# Mutational analysis of a minibinder against the RRM domain of RNA-binding protein 12B-A

The target was the RRM domain of mouse RNA-binding protein 12B-A.

Target sequence: LCIYIRNLPFDVTKGEVQKFFADFSLVEDDIYLLCDDKGVGLGEALVRFKSEEQAMKAERLNRQRFLGIEVLLRLISE

Starting binder sequence: SAARRRRARRDRRIFLRAARRLKREIERANGRATRREFEDIVNENVRELAEKFPSIAASARFEGDTFIFALKFRGAGVSKAVTMRIRARQ

In silico complex, binder last:
């Protein structure tokens, strides 16, 4: 299971996403940053969690502020 | 193709309307609003766009006294950024 994230900065880094999910002990391989057909970031990411329980806990961060802007999170299947 | 060009024009109009609205609200709030109030204005506008246009990607952020706002539409998307200086009430 994954969390799909929207409204990140277009130039967000995996490190910044890790920090947002600090309580979940993510590594960079858990984070996939989405890009357009020119390789430019979309401000979107897919994040893999160790279990469904962890993903459901992470979804509770929905609309928390990331550098002042609310991120939108949804639980999705891969 | 003609379909791709029509979608691009539509997306550009949506972006320009959203950017102009947000710019007006930010300018009206300059010198009067706290940093948190600026964030509230931005987040309400971004949420409305996300609800109306699920195919958009949005990026907004504050860097010191600068606000940067960008939209991108998947597929045939147009990307533009608007940068504005803000003055928050202390």

All structures and outcomes below were computed, not measured, and real binding may differ.

## 1. N43D, S59D, R74K

Together, N43D, S59D and R74K made the modelled interaction much weaker, and the mutant could not be placed reliably on the target. In the parent sequence, binder Asn43 hydrogen-bonded to the backbone of target Gly68 and Glu70, and Ser59 to that of target Phe10. Binder Arg74 engaged target Tyr4 and Glu44. Aspartate cannot donate side-chain hydrogen bonds, which may have contributed.

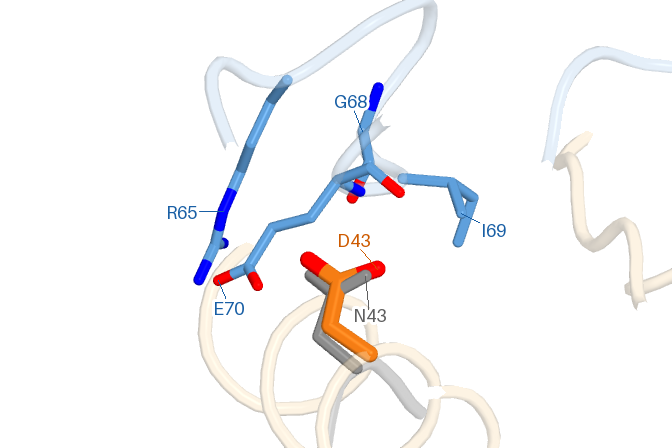
N43D overlaid on the parent pose near target Gly68, Ile69 and Glu70, with the old side chain gray, the new one orange and target residues blue. Dashes in these pictures mark polar contacts in a single prediction; the description keeps to bonds found in a majority of the models.

## 2. I56W, F62I

The I56W and F62I mutations left the modelled interaction essentially unchanged and were not kept. Binder loop position 56 lost its backbone hydrogen bond to target Arg6. In the binder's first strand, Phe62 had only grazed target Leu67 and Ile69, and Ile62 still grazed Leu67. Neither original side chain appeared essential.

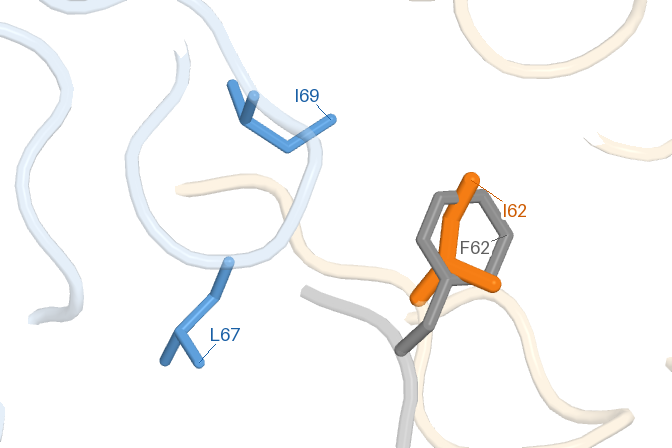
F62I beside target Leu67 and Ile69.

## 3. T66V, L71M, A76T

The combination of T66V, L71M and A76T was computed to be highly unfavorable, leaving no dependable bound arrangement. Binder Leu71, in the second strand, had only brushed target Phe10, while binder Thr66 and Ala76 had no consistent target contact. The contacts did not explain the result.

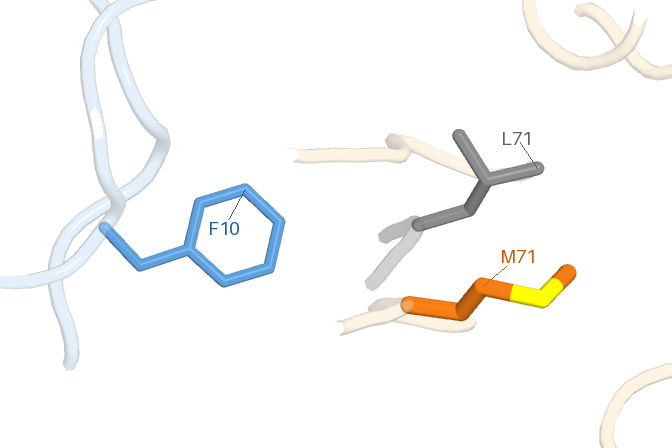
L71M next to target Phe10.

## 4. E39W, A70S

With E39W and A70S, the modelled interaction became far weaker and the binder's placement uncertain. Glu39, on the binder's second helix, had formed a salt bridge with target Arg65 and rested against Gly68. Binder Ala70 had lain against target Phe10. Either losing the charge pair or putting a hydroxyl beside the aromatic ring could have been costly.

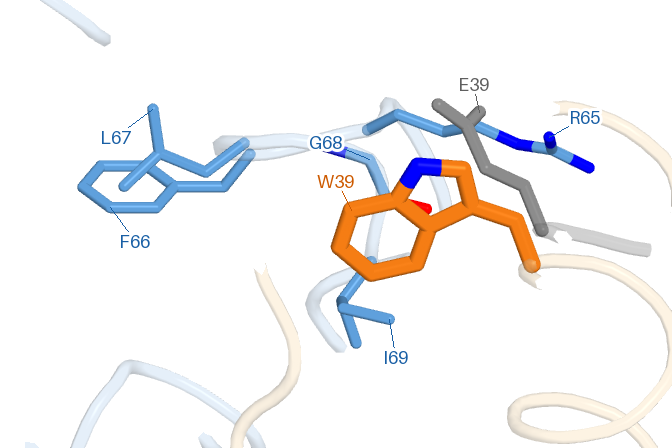
E39W superimposed on the parent pose, with target Arg65, Gly68 and their neighbors.

## 5. E39L, V42M

Introducing E39L and V42M was computed to be strongly unfavorable, and no reliable complex emerged. Leucine at binder position 39 could not supply the salt bridge to target Arg65, and methionine may have been too long where binder Val42 had met target Ile69. As in mutant 4, the loss of Glu39 was a plausible but unisolated cause.

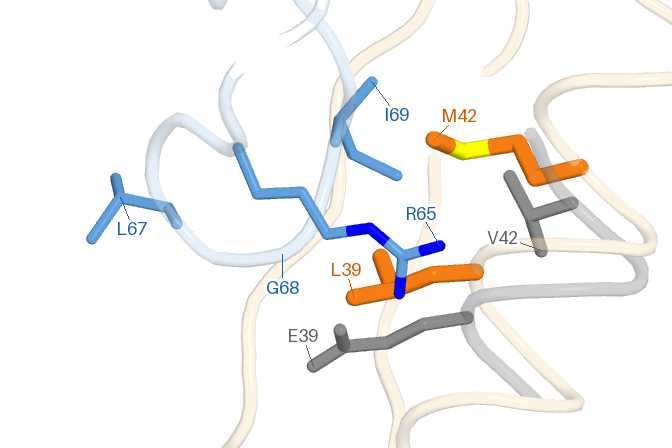
E39L and V42M overlaid on the parent pose near target Arg65, Gly68 and Ile69.

## 6. A50L, F53N, S79G

Together, A50L, F53N and S79G made the modelled interaction stronger, and this mutant became the parent sequence. Binder Ala50, on the second helix, had scarcely reached target Arg6 and Leu72. Leu50 packed against both and against target Asn7, and its backbone hydrogen-bonded to Arg6. The backbone of binder Asn53 also bonded to Arg6, which Phe53 had only brushed, while position 79 stayed out of contact.

Elsewhere, binder Phe67 gained packing against target Ile69, whereas binder Arg36, Glu39 and Val42 lost packing contacts. A closer fit around Arg6 probably outweighed these losses, although no single mutation could be credited.

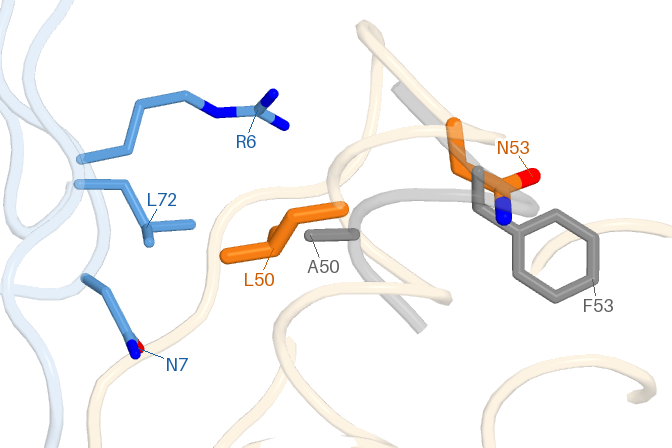
A50L and F53N with target Arg6, Asn7 and Leu72.

## 7. F62W

The F62W mutation was computed to be unfavorable. In the new parent sequence, binder Phe62 shared a backbone-to-backbone hydrogen bond with target Leu67, whereas Trp62 made only marginal contact. The larger ring may have displaced the strand, a cost apparently not offset by restored packing at binder Glu39 and Val42.

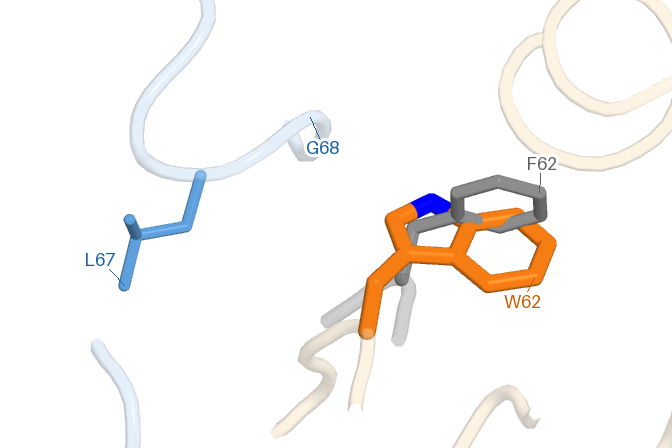
F62W beside target Leu67 and Gly68.

## 8. E39Q, N43Y, A60W

The mutant carrying E39Q, N43Y and A60W had a much weaker modelled interaction, with no well-defined position on the target. Binder Gln39 lacked the charge that had paired with target Arg65. Large rings replaced binder Asn43 and Ala60, which had both sat against target Ile69. Crowding there, with loss of the Asn43 hydrogen bonds, was a likely contributor.

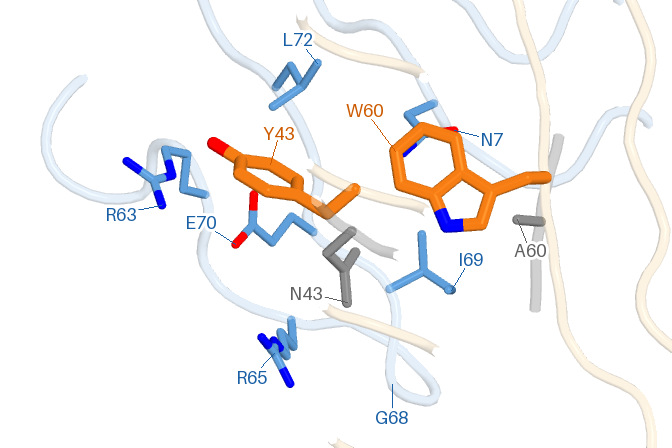
N43Y and A60W superimposed on the parent pose around target Gly68, Ile69 and Glu70.

## 9. V46L

The V46L mutation was computed to be favorable and was carried forward. Binder Val46, on the second helix, had only skimmed target Asn7, whereas Leu46 packed against target Ile69. The longer side chain presumably covered this nonpolar surface better. Binder Arg36 and Glu39 regained packing against target Arg65 and Gly68, respectively, although some contacts with target Leu67 and Leu72 were lost, including the backbone hydrogen bond from binder Phe62.

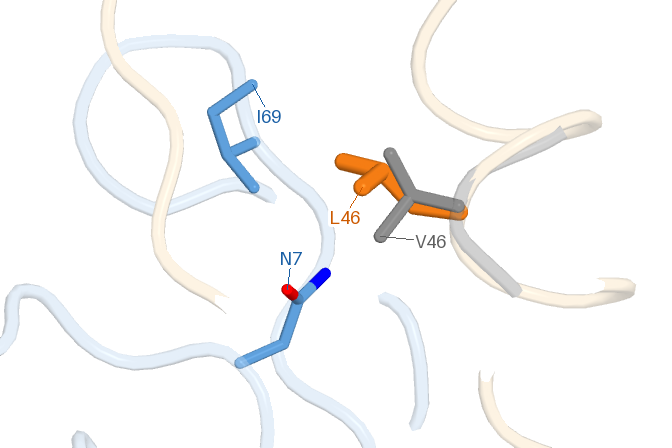
V46L with target Asn7 and Ile69.

## 10. I56E

After I56E, the modelled interaction got weaker. This binder loop position kept its backbone hydrogen bond to target Arg6, and the glutamate formed no salt bridge. The contacts offered no explanation, though an unpaired charge may have been a liability.

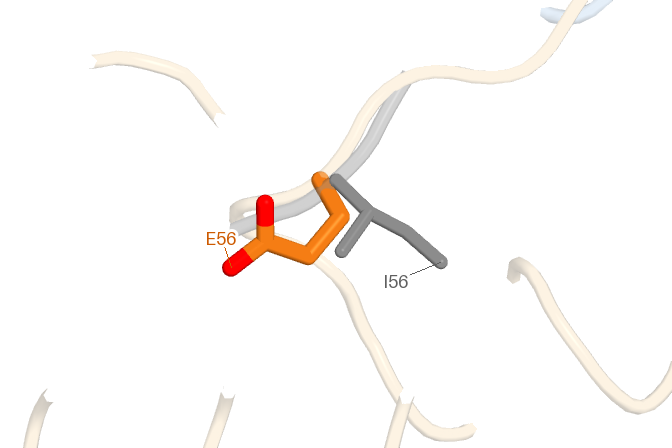
I56E, with no target residue near enough to be shown.

## 11. A57K, S59I, A70Y

Combining A57K, S59I and A70Y made the modelled interaction far weaker. Binder Lys57 lost the packing that alanine had made against target Leu42. Binder Ile59 and Tyr70 still touched target Phe10, but position 59 lost its hydrogen bond to that residue's backbone and its contact with target Pro9. Binder Leu46 and Leu50 also lost contacts, suggesting that the bulkier strand residues had shifted the wider interface.

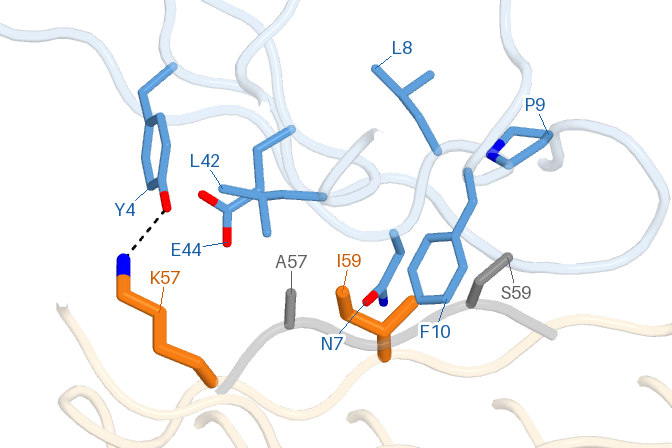
S59I and A57K near target Pro9, Phe10, Leu42 and Glu44.

## 12. A3R, A58V

The pair A3R and A58V was computed to be unfavorable. Binder position 3, on the first helix, had no lasting target contact, and position 58 stayed only lightly in touch around target Asn7 and Leu42. Binder Glu51 gained a salt bridge with target Arg63, while binder Arg74 lost its hydrogen bond to target Tyr4. These mixed changes did not clearly implicate either mutation.

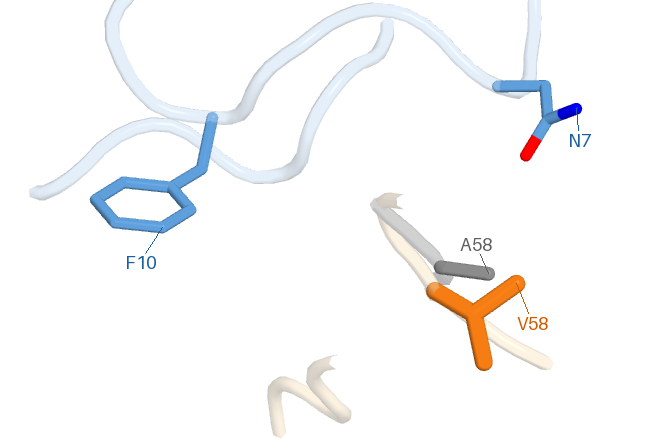
A58V beside target Asn7 and Phe10.

## 13. D40E, N43W

With D40E and N43W, the modelled interaction was much weaker. Binder Glu40 kept the negative charge but lost the salt bridge with target Arg65. Binder Trp43 still lay against target Ile69 and Glu70, but without asparagine's hydrogen bonds to the target backbone. Binder Arg36 and Glu39 also lost packing, so this stretch of helix may have been pushed away despite new contacts farther along.

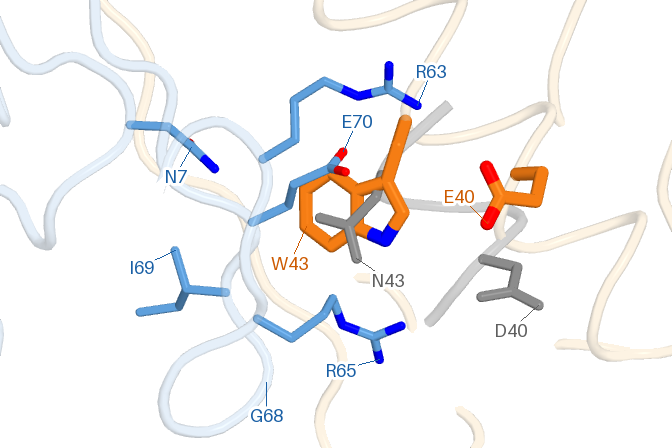
N43W and D40E with target Arg65, Gly68, Ile69 and Glu70.

## 14. D40R, L46A, A70R

The D40R, L46A and A70R mutant was computed to be highly unfavorable. Charge reversal at binder position 40 removed the salt bridge to target Arg65, and binder Ala46 no longer reached target Ile69. Binder Arg70 maintained contact with target Phe10. Both losses were plausible causes, but the effects of the mutations could not be separated.

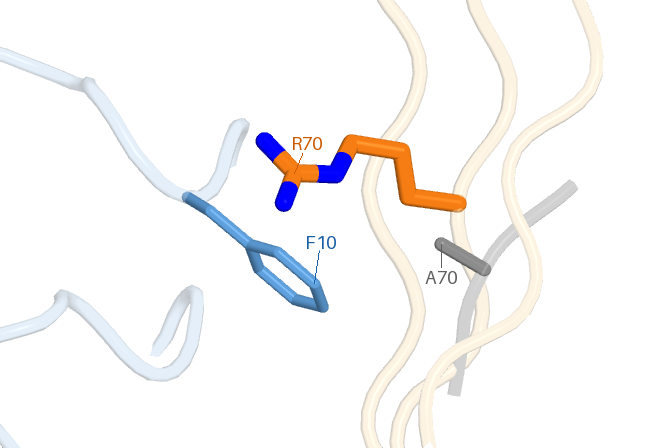
A70R next to target Phe10.

## 15. R47Y, A58V

With R47Y and A58V, the modelled interaction got stronger, and both entered the parent sequence. Binder Arg47, on the second helix, had formed a salt bridge with target Glu70 but sat close to the like charge of target Arg63. Tyr47 gave up that bridge and packed against target Arg63 and Leu72. Binder Glu44 gained a salt bridge with Arg63, and the backbone of binder Pro54 gained a hydrogen bond to target Arg6.

Binder Val58 made only glancing contacts and had also appeared in the unfavorable mutant 12. Relief of charge repulsion was therefore a reasonable interpretation, though R47Y was not tested alone.

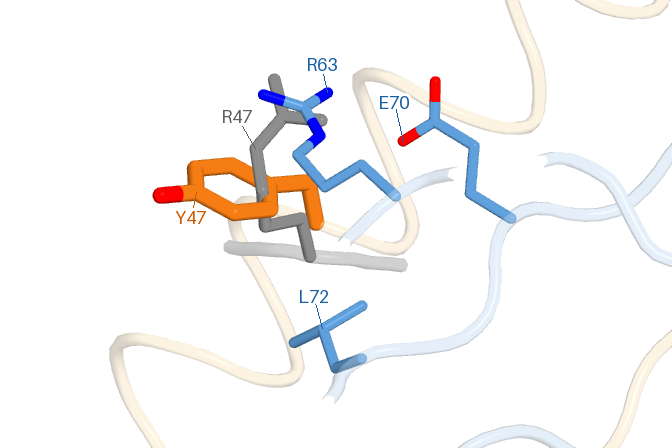
R47Y with target Arg63, Glu70 and Leu72.

## 16. E27D, L50I, G75E

Introducing E27D, L50I and G75E weakened the modelled interaction. Binder Ile50 still packed against target Arg6, Asn7 and Leu72, but binder positions 50 and 53 lost their backbone hydrogen bonds to Arg6. Binder Ala57 also stopped packing against target Leu42. Isoleucine's branching near the backbone may have disturbed the local fit. Alternatively, binder Glu75 may have been repelled by target Asp37, which it brushed. Position 27 remained off the interface.

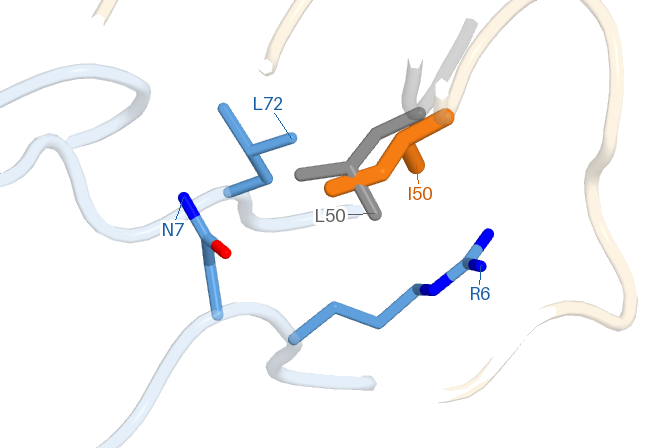
L50I beside target Arg6, Asn7 and Leu72.

## 17. A60V

On its own, A60V was computed to be strongly unfavorable. Val60, in the binder's first strand, still met target Ile69. However, binder Pro54 lost its hydrogen bond to target Arg6, and binder Ala70 its packing against target Phe10. The site apparently had little room beyond a methyl group, consistent with mutant 8.

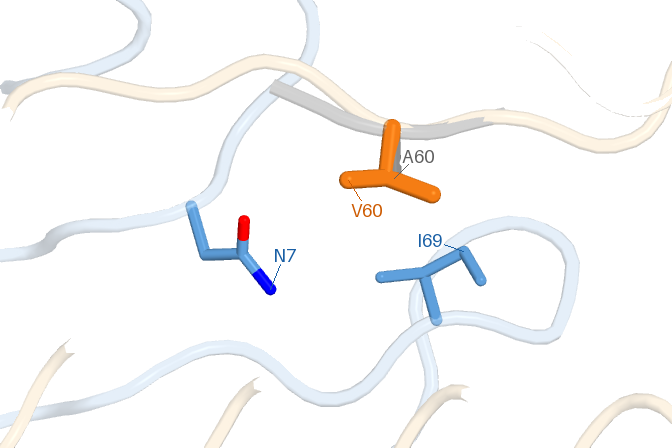
A60V with target Asn7 and Ile69.

## Final design and predicted preferences of the target

Mutant 15 was the best design, with a modelled interaction far stronger than that of the starting binder and a confidently predicted interface. It carried V46L, R47Y, A50L, F53N, A58V and S79G.

Final binder sequence: SAARRRRARRDRRIFLRAARRLKREIERANGRATRREFEDIVNENLYELLEKNPSIAVSARFEGDTFIFALKFRGAGVGKAVTMRIRARQ

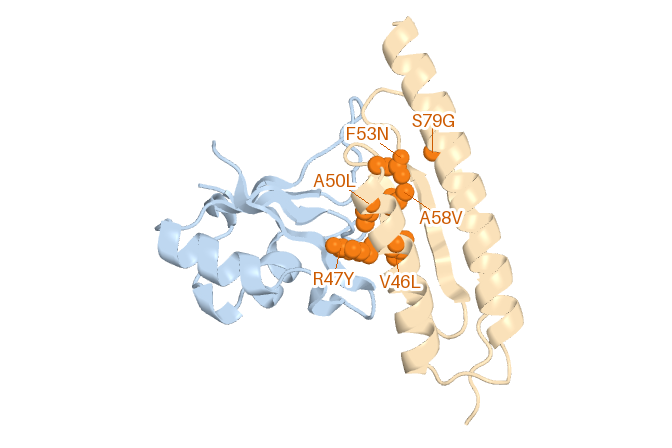
The final complex, with the target pale blue, the binder pale orange and the side chains that differ from the start as orange spheres.

On the binder's second helix, the predictions favored leucine at position 46 against target Ile69, tyrosine at 47 against target Arg63 and Leu72, and leucine at 50 against target Arg6, Asn7 and Leu72. Acidic binder residues complemented the target's arginines: Glu39 and Asp40 paired with Arg65, Glu44 with Arg63, and Glu51 with Arg74. Binder Arg74, in turn, paired with target Glu44.

Compact hydrogen-bond donors, binder Asn43 and Ser59, suited the target's exposed backbone, while the binder's own backbone at 50, 53, 54 and 56 held target Arg6. Alanines at binder positions 57, 60 and 70 fitted against target Leu42, Ile69 and Phe10, respectively.

The predictions disfavored added bulk at binder position 60, tryptophan at 62 and glutamate at 56. These effects and the benefit of Leu46 were isolated by single mutations, whereas the other preferences rested on contacts and combined mutations. With that caution, the predictions also argued against removing the acids that faced target Arg65, replacing binder Asn43 or Ser59, or enlarging binder Ala57 and Ala70.